# Changes to a minibinder against a rhodanese domain-containing protein

The target is a rhodanese domain-containing protein from Pseudomonadota.

Target sequence: MNDTIEISASSAIELVKLDLACLIDIRQPFELEAEGTIANAISLPLFQLKKSLGHALNEEEQELLDADLPDPHDVQHFLQLINGLHYTKERILICVCNSGRRSLPATQLFRELGYQRVFSLRGGYRALT

Starting binder: SPKMSYREVERAIVRLFKLLKQRMGEAQALGKPAVIRVVQEIHPKGIAIYRDLTRADETDDAARAELQSRLEALQAEFERLYRAAQ

Predicted structure:
Amino acid sequence: MNDTIEISASSAIELVKLDLACLIDIRQPFELEAEGTIANAISLPLFQLKKSLGHALNEEEQELLDADLPDPHDVQHFLQLINGLHYTKERILICVCNSGRRSLPATQLFRELGYQRVFSLRGGYRALT
Amino acid sequence: SPKMSYREVERAIVRLFKLLKQRMGEAQALGKPAVIRVVQEIHPKGIAIYRDLTRADETDDAARAELQSRLEALQAEFERLYRAAQ
Repeated sequence: MNDTIEISASSAIELVKLDLACLIDIRQPFELEAEGTIANAISLPLFQLKKSLGHALNEEEQELLDADLPDPHDVQHFLQLINGLHYTKERILICVCNSGRRSLPATQLFRELGYQRVFSLRGGYRALT
Repeated sequence: SPKMSYREVERAIVRLFKLLKQRMGEAQALGKPAVIRVVQEIHPKGIAIYRDLTRADETDDAARAELQSRLEALQAEFERLYRAAQ
């Protein structure tokens, strides 16, 4: 796999234990309801983030976004989470989804936003369980 | 009903969630609290099916067929309760 963009579960766990990294859980809320949350991870659902940044969603991505019941969260909530990440200057960001597939484009999105130390968790949430 | 693949069952559950969101939004706008309660009853059952599907072996045809049957039963339950609650 690509060592410049992916990180193993064992490395991710060690970096988090050392307070050198934080996990960004990019799963949709319905996935968290089904599978459970990750302790101390920042929840930042990818398709809500993409929509808030003005990115287009394809049909499948839109269906996943639409799968959550209405929630009072708004764009300002997600912008505040993004701004909070800027104050994590020394920490590595590790994007997590269920299988590792969505966290690759999520990592690229964060790098386009200017975050240089961002990695995708290889194998996703299932590699942690 | 026709046999569905793992991906087809997964997408059908996601479409059920989309339908539930749509019906919730309509019910809120029209002031139909019975429909809101029906959606709230059905949603966690859909979540349970989704959870079981994601934990199942994708090559286990018997597990997939059982999950498809549960999904179809849940869809029928929603249709019946929604019709009654309108």

All structures and binding effects described here come from computation, not from experiment.

(1) The first variant makes K18→R/Y50→I in the starting binder, the initial template. K18, on helix 1, rests against target D66, and Y50, on helix 2, against target F30 and A34. Given these changes, the binder is predicted to bind far worse. No reliable bound arrangement emerges. Losing the aromatic ring beside target F30 is a plausible cause, although the two changes cannot be separated.

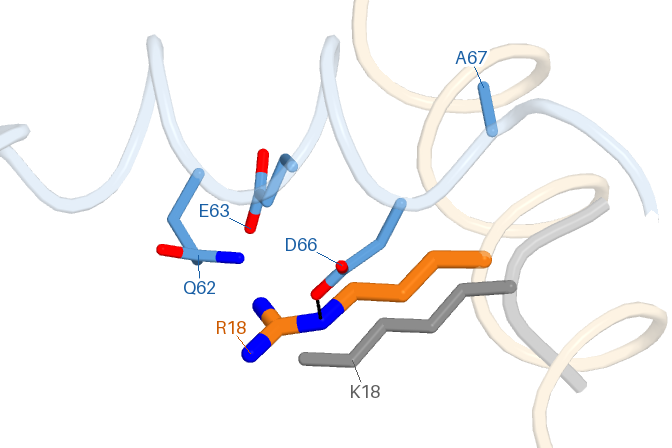
Binder change K18→R, with the old side chain in gray, the new one in orange, and target Q62, E63, D66 and A67 in blue. Each close-up shows one of several predicted models, with close polar atoms joined by dashes; the text counts only contacts that most of the models share.

(2) F17→W/L20→M alters helix 1, where F17 contacts target F30 and A67 and L20 grazes target L69. Predicted binding is lower. The variant cannot be placed with confidence, so its contacts are unknown. Tryptophan may be too large for the space that phenylalanine fills.

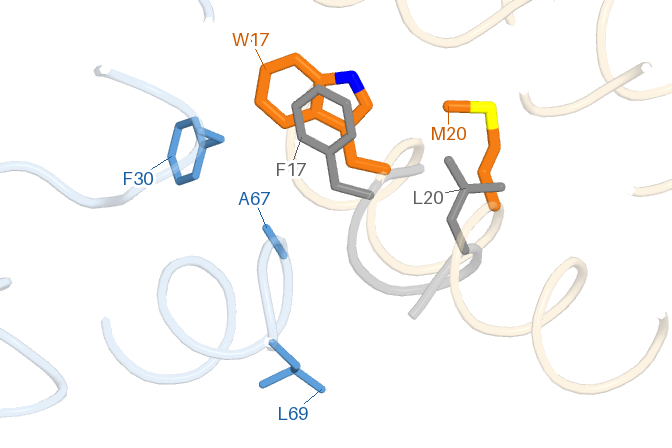
Binder changes F17→W/L20→M with target F30, A67 and L69.

(3) F17→Y/S69→K adds a hydroxyl to the ring that meets target F30 and A67, and replaces a helix 3 serine with no lasting target contact. The model expects binding to fall, and finds no dependable complex. Since binder S69 lies outside the interface, the likelier cause is the hydroxyl, which may be hard to accommodate against nonpolar partners.

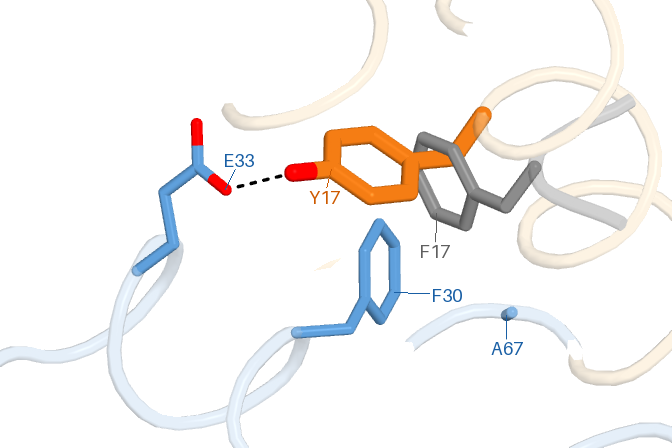
Binder change F17→Y with target F30, E33 and A67.

(4) F17→E/K18→M replaces both the ring against target F30 and A67 and the lysine against target D66. The pair is predicted to leave a far poorer binder than the template, with no well-defined position on the target. Adding an acid while removing a base probably suits this acidic surface badly, and glutamate is a poor substitute for a hydrophobic ring.

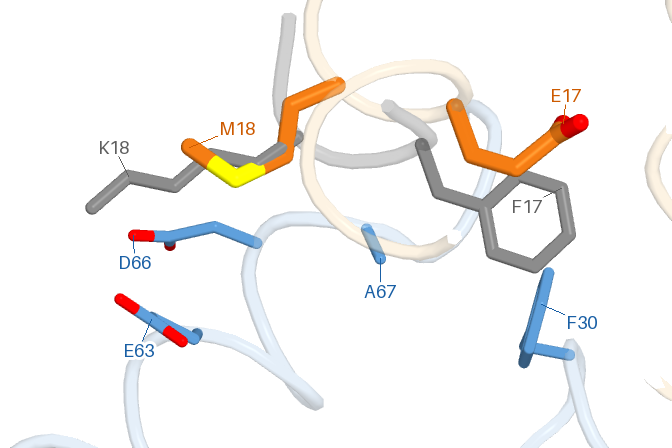
Binder changes F17→E/K18→M with target F30, E63, D66 and A67.

(5) F17→Y/I47→N alters two residues that touch target F30; F17 also meets target A67, and I47, on helix 2, meets target E33 and A34. With these changes, the binder is expected to bind far worse. Its placement is uncertain. The loss exceeds that of variant 3, which also carries Y17, suggesting that a polar residue at position 47 adds a cost of its own.

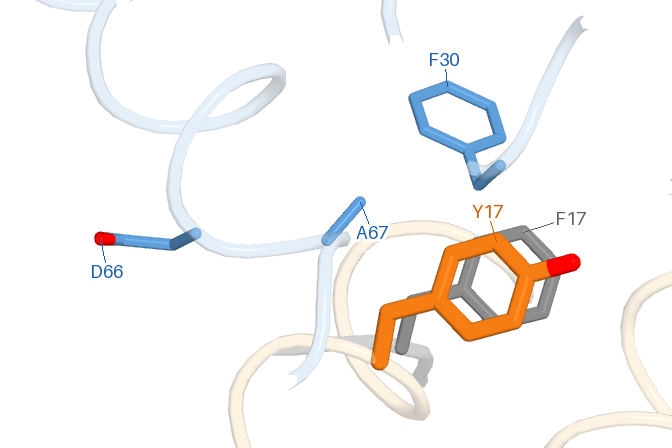
Binder change F17→Y with target F30, D66 and A67.

(6) V14→N/H43→R involves helices 1 and 2. V14 lies against target E63 and L64, while H43 hydrogen-bonds to target E33 and touches L69. Computed binding is higher, and this variant becomes the template. R43 forms salt bridges with target E33 and D68 and still touches L69, whereas N14 keeps only target E63. Binder K21 gains target L69, and binder F17 loses target F30. The new charge pairs may outweigh the lost packing, though neither change is tested alone.

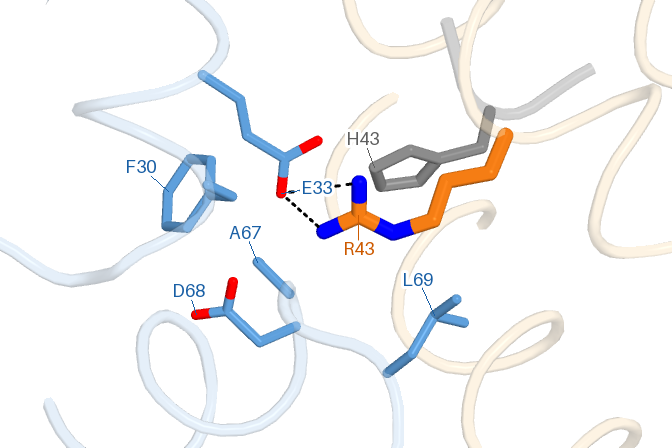
Binder change H43→R with target E33, D68 and L69.

(7) F17→V/K21→I puts two β-branched residues into helix 1. In the template, F17 touches target A67, and K21 lies along target D66, L69 and P70, forming a salt bridge with D66. The model expects binding to fall sharply and gives no trustworthy arrangement. Isoleucine cannot form the salt bridge and valine has less reach than phenylalanine, so either could be responsible.

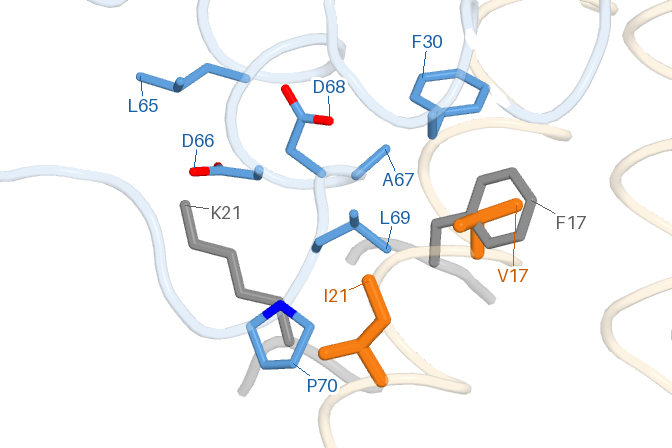
Binder changes F17→V/K21→I with target F30, D66, A67, L69 and P70.

(8) K21→A/I47→G shortens the lysine paired with target D66 and removes the side chain covering target F30, E33 and A34. The predicted result is a poorer binder. A21 retains only target L69, and G47 just brushes target A34. Binder R43 loses its bridge to target D68, and binder R51 its contact with A34. Binder R7 and R11 gain bridges to target E60 and E63, respectively, though R7 also nears the like-charged target R101. These new pairs apparently cannot make up for the losses.

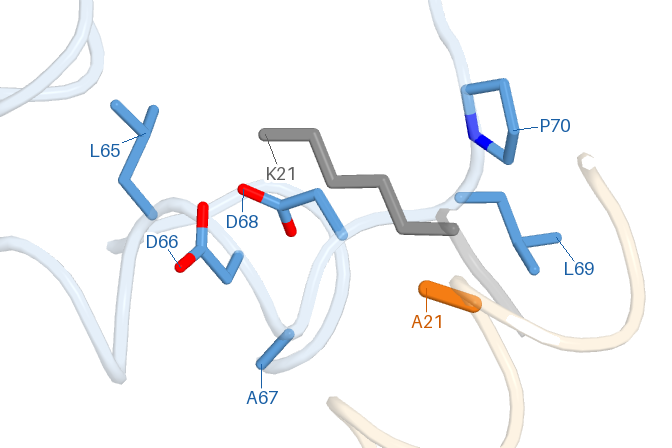
Binder change K21→A with target D66, L69 and P70.

(9) L20→G/R55→L replaces two peripheral residues that only skim target L69 and A34, respectively. If given these changes, the binder is predicted to bind worse. G20 still skims target L69, and L55 makes no persistent contact. Such small differences do not explain the result; glycine may destabilize helix 1.

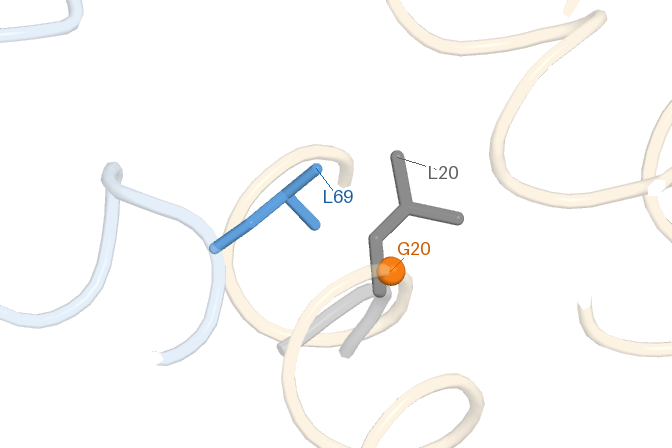
Binder change L20→G with target L69.

(10) M24→I/V39→L alters residues facing a target loop: M24 sits against its L69 and P70, and V39 lightly touches L69. Modelled binding is much lower, and no convincing complex forms. Both replacements remain hydrophobic, so side-chain shape may matter here, but the cause is unresolved.

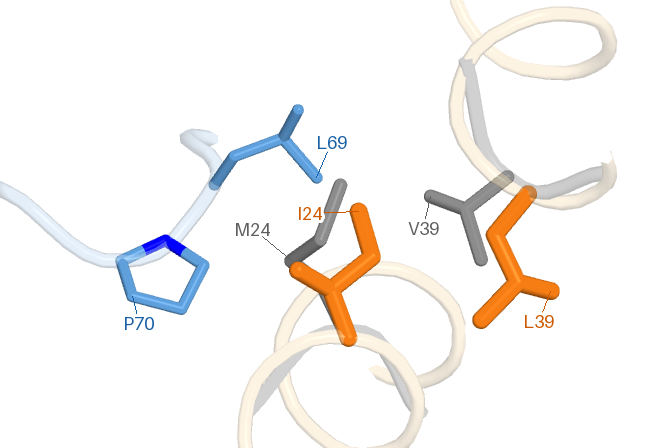
Binder changes M24→I/V39→L, overlaid on the template's pose, with target L69 and P70.

(11) K21→L/R43→Q removes two positive charges, K21 being paired with target D66 and R43 with target E33 and D68. The model expects binding to drop steeply and cannot settle on a placement. Neither new residue can form a salt bridge, which probably deprives the binder of anchors on this acidic patch.

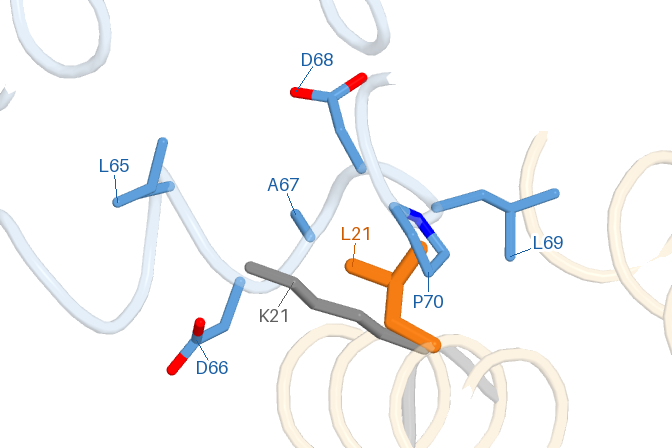
Binder change K21→L, overlaid on the template's pose, with target D66, L69 and P70.

(12) K18→G/R51→K removes the side chain beside target D66 and exchanges the basic residue on target A34 for another. Predicted binding is left about unchanged, and the template is retained. G18 hardly reaches target D66, while K51 keeps A34. Binder R7 gains a bridge to target E60, binder R11 bridges target E59 and touches E60, and binder N14 loses target E63. Either K18 contributes little or the new contacts compensate.

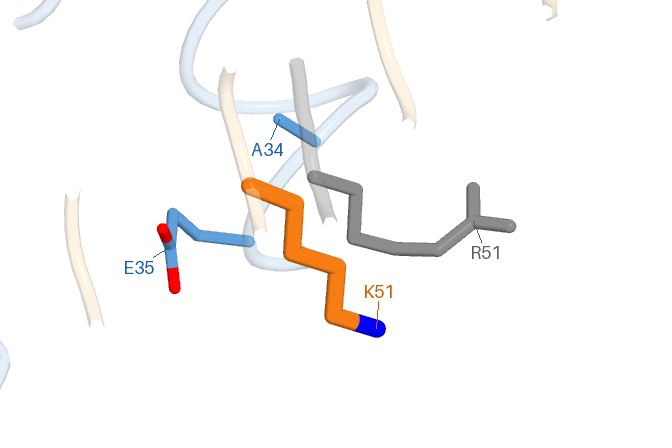
Binder change R51→K with target A34 and E35.

(13) Y50→L/R55→G alters helix 2, where Y50 covers target F30 and A34 and R55 has marginal contact with A34. So changed, the binder is expected to bind far worse. Its bound position is unclear. As in variant 1, an aliphatic residue may be unable to replace the ring, although glycine could also weaken the helix.

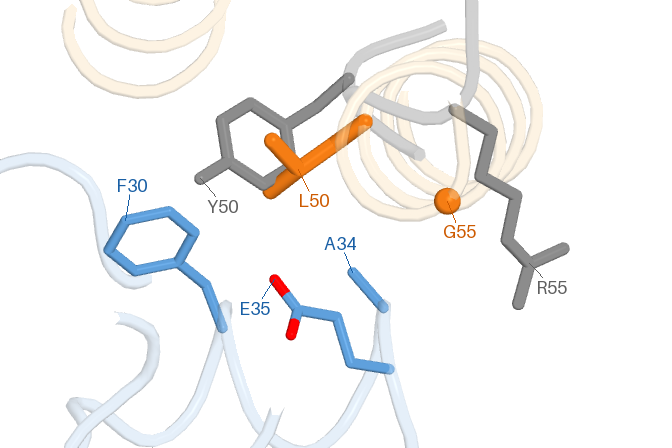
Binder changes Y50→L/R55→G with target F30, A34 and E35.

(14) G25→I/R43→K adds a side chain where glycine scarcely reaches target P70, and replaces the arginine that bridges target E33 and D68 and touches L69. Predicted binding is higher, and both changes enter the template. I25 packs against target P70. K43 gives up both salt bridges, hydrogen-bonds to the backbone of target A67 and keeps L69. Hydrophobic cover for the proline ring may supply the gain, as may the backbone bond; the arginine's bridges appear dispensable in this setting.

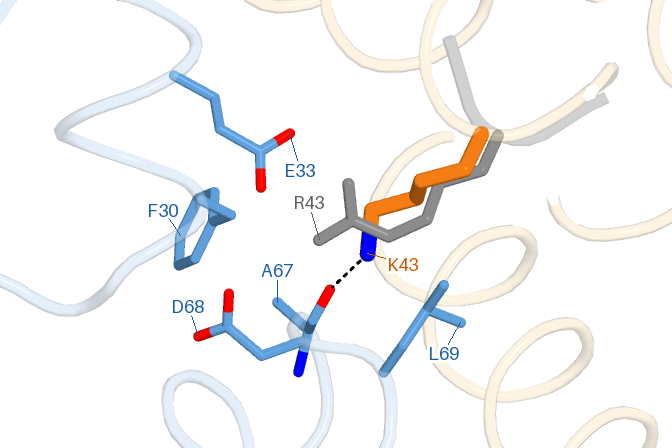
Binder change R43→K with target E33, A67, D68 and L69.

(15) K21→A/I25→A trims two side chains lying on target P70, of which K21 also bridges target D66. The model expects binding to fall a long way. A21 touches only target L69, and A25 makes faint contact with P70. Losing the salt bridge and much of the proline's cover together is the likely reason.

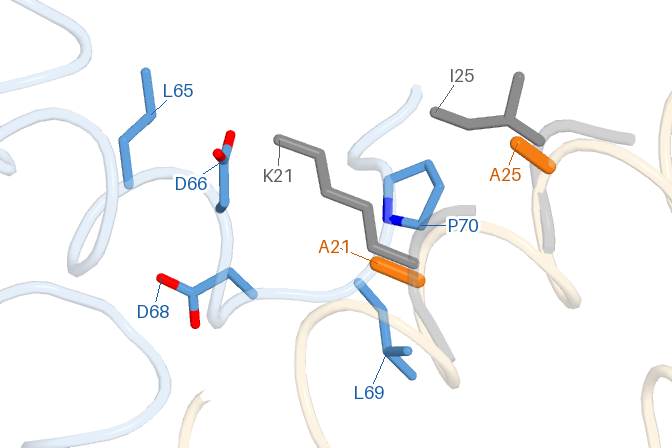
Binder changes K21→A/I25→A with target D66, L69 and P70.

(16) N14→V/M24→V restores the starting valine where asparagine touches target E63, and shortens the methionine on target L69 and P70. The pair is predicted to yield a better binder and is carried forward. V14 regains target L64 alongside E63, and V24 contacts only target P70. Binder R11 now touches target E60 and bridges E63, binder R15 adds packing against E63, and binder K43 loses target L69. Renewed hydrophobic contact with L64 may explain the gain. Valine's acceptance at position 24 also suggests that β-branching alone does not explain variant 10.

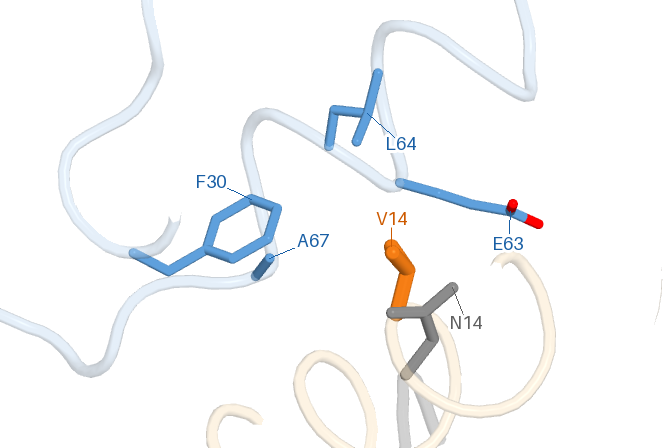
Binder change N14→V with target F30, E63, L64 and A67.

(17) R15→A/Y50→F removes the arginine that touches and bridges target E63, along with the hydroxyl of the ring on target F30 and A34. Given these changes, the binder is predicted to bind far worse. A15 has no stable contact and binder R11 loses target E60, while F50 keeps both partners. This points toward the lost arginine, although a role for the hydroxyl is not excluded.

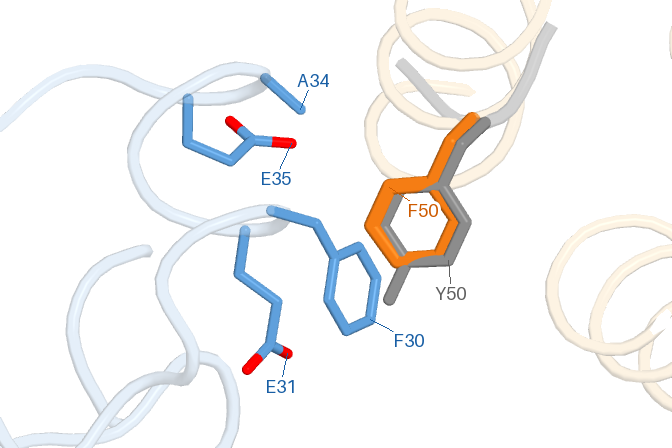
Binder change Y50→F with target F30, E31, A34 and E35.

The best design overall is variant 16, which differs from the start by M24→V/G25→I/H43→K. It is predicted to bind far better than the starting binder, and its interface is modelled with confidence.

Final binder: SPKMSYREVERAIVRLFKLLKQRVIEAQALGKPAVIRVVQEIKPKGIAIYRDLTRADETDDAARAELQSRLEALQAEFERLYRAAQ

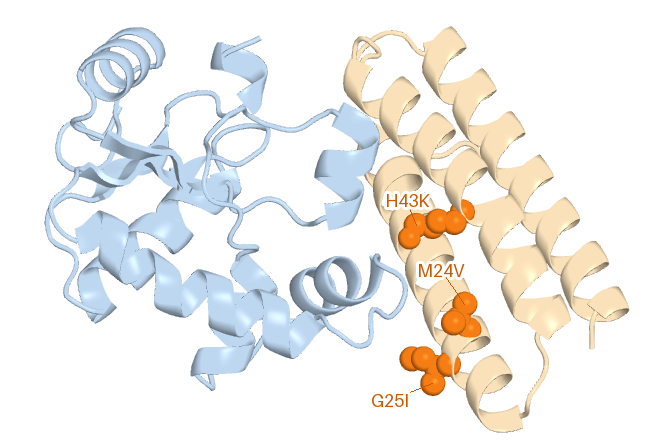
The final complex, with the target in pale blue, the binder in pale orange and side chains that differ from the start as orange spheres.

The predictions favor a binder that meets this target's acidic residues with positive charges and covers the nonpolar residues among them. On helix 1, R7 pairs with target E60, R11 and R15 with target E63, and K21 with target D66. Hydrophobic residues complete that face: V14 on target L64, F17 on target F30 and A67, and V24 and I25 on target P70. On helix 2, the favored arrangement has V39 on target L69, and an aliphatic I47 and aromatic Y50 over target F30 and A34. Position 43 suits a long basic residue, with lysine reaching the backbone of target A67. Position 51, against target A34, appears to accept arginine or lysine, and position 18 seems tolerant.

The predictions disfavor removing the charges at binder positions 15 and 21, replacing F17 or Y50, making position 47 polar or tiny, and trimming I25. Because all changes come in pairs, these preferences are inferences, best supported at positions 17, 21 and 50, where each of several replacements accompanies weaker predicted binding.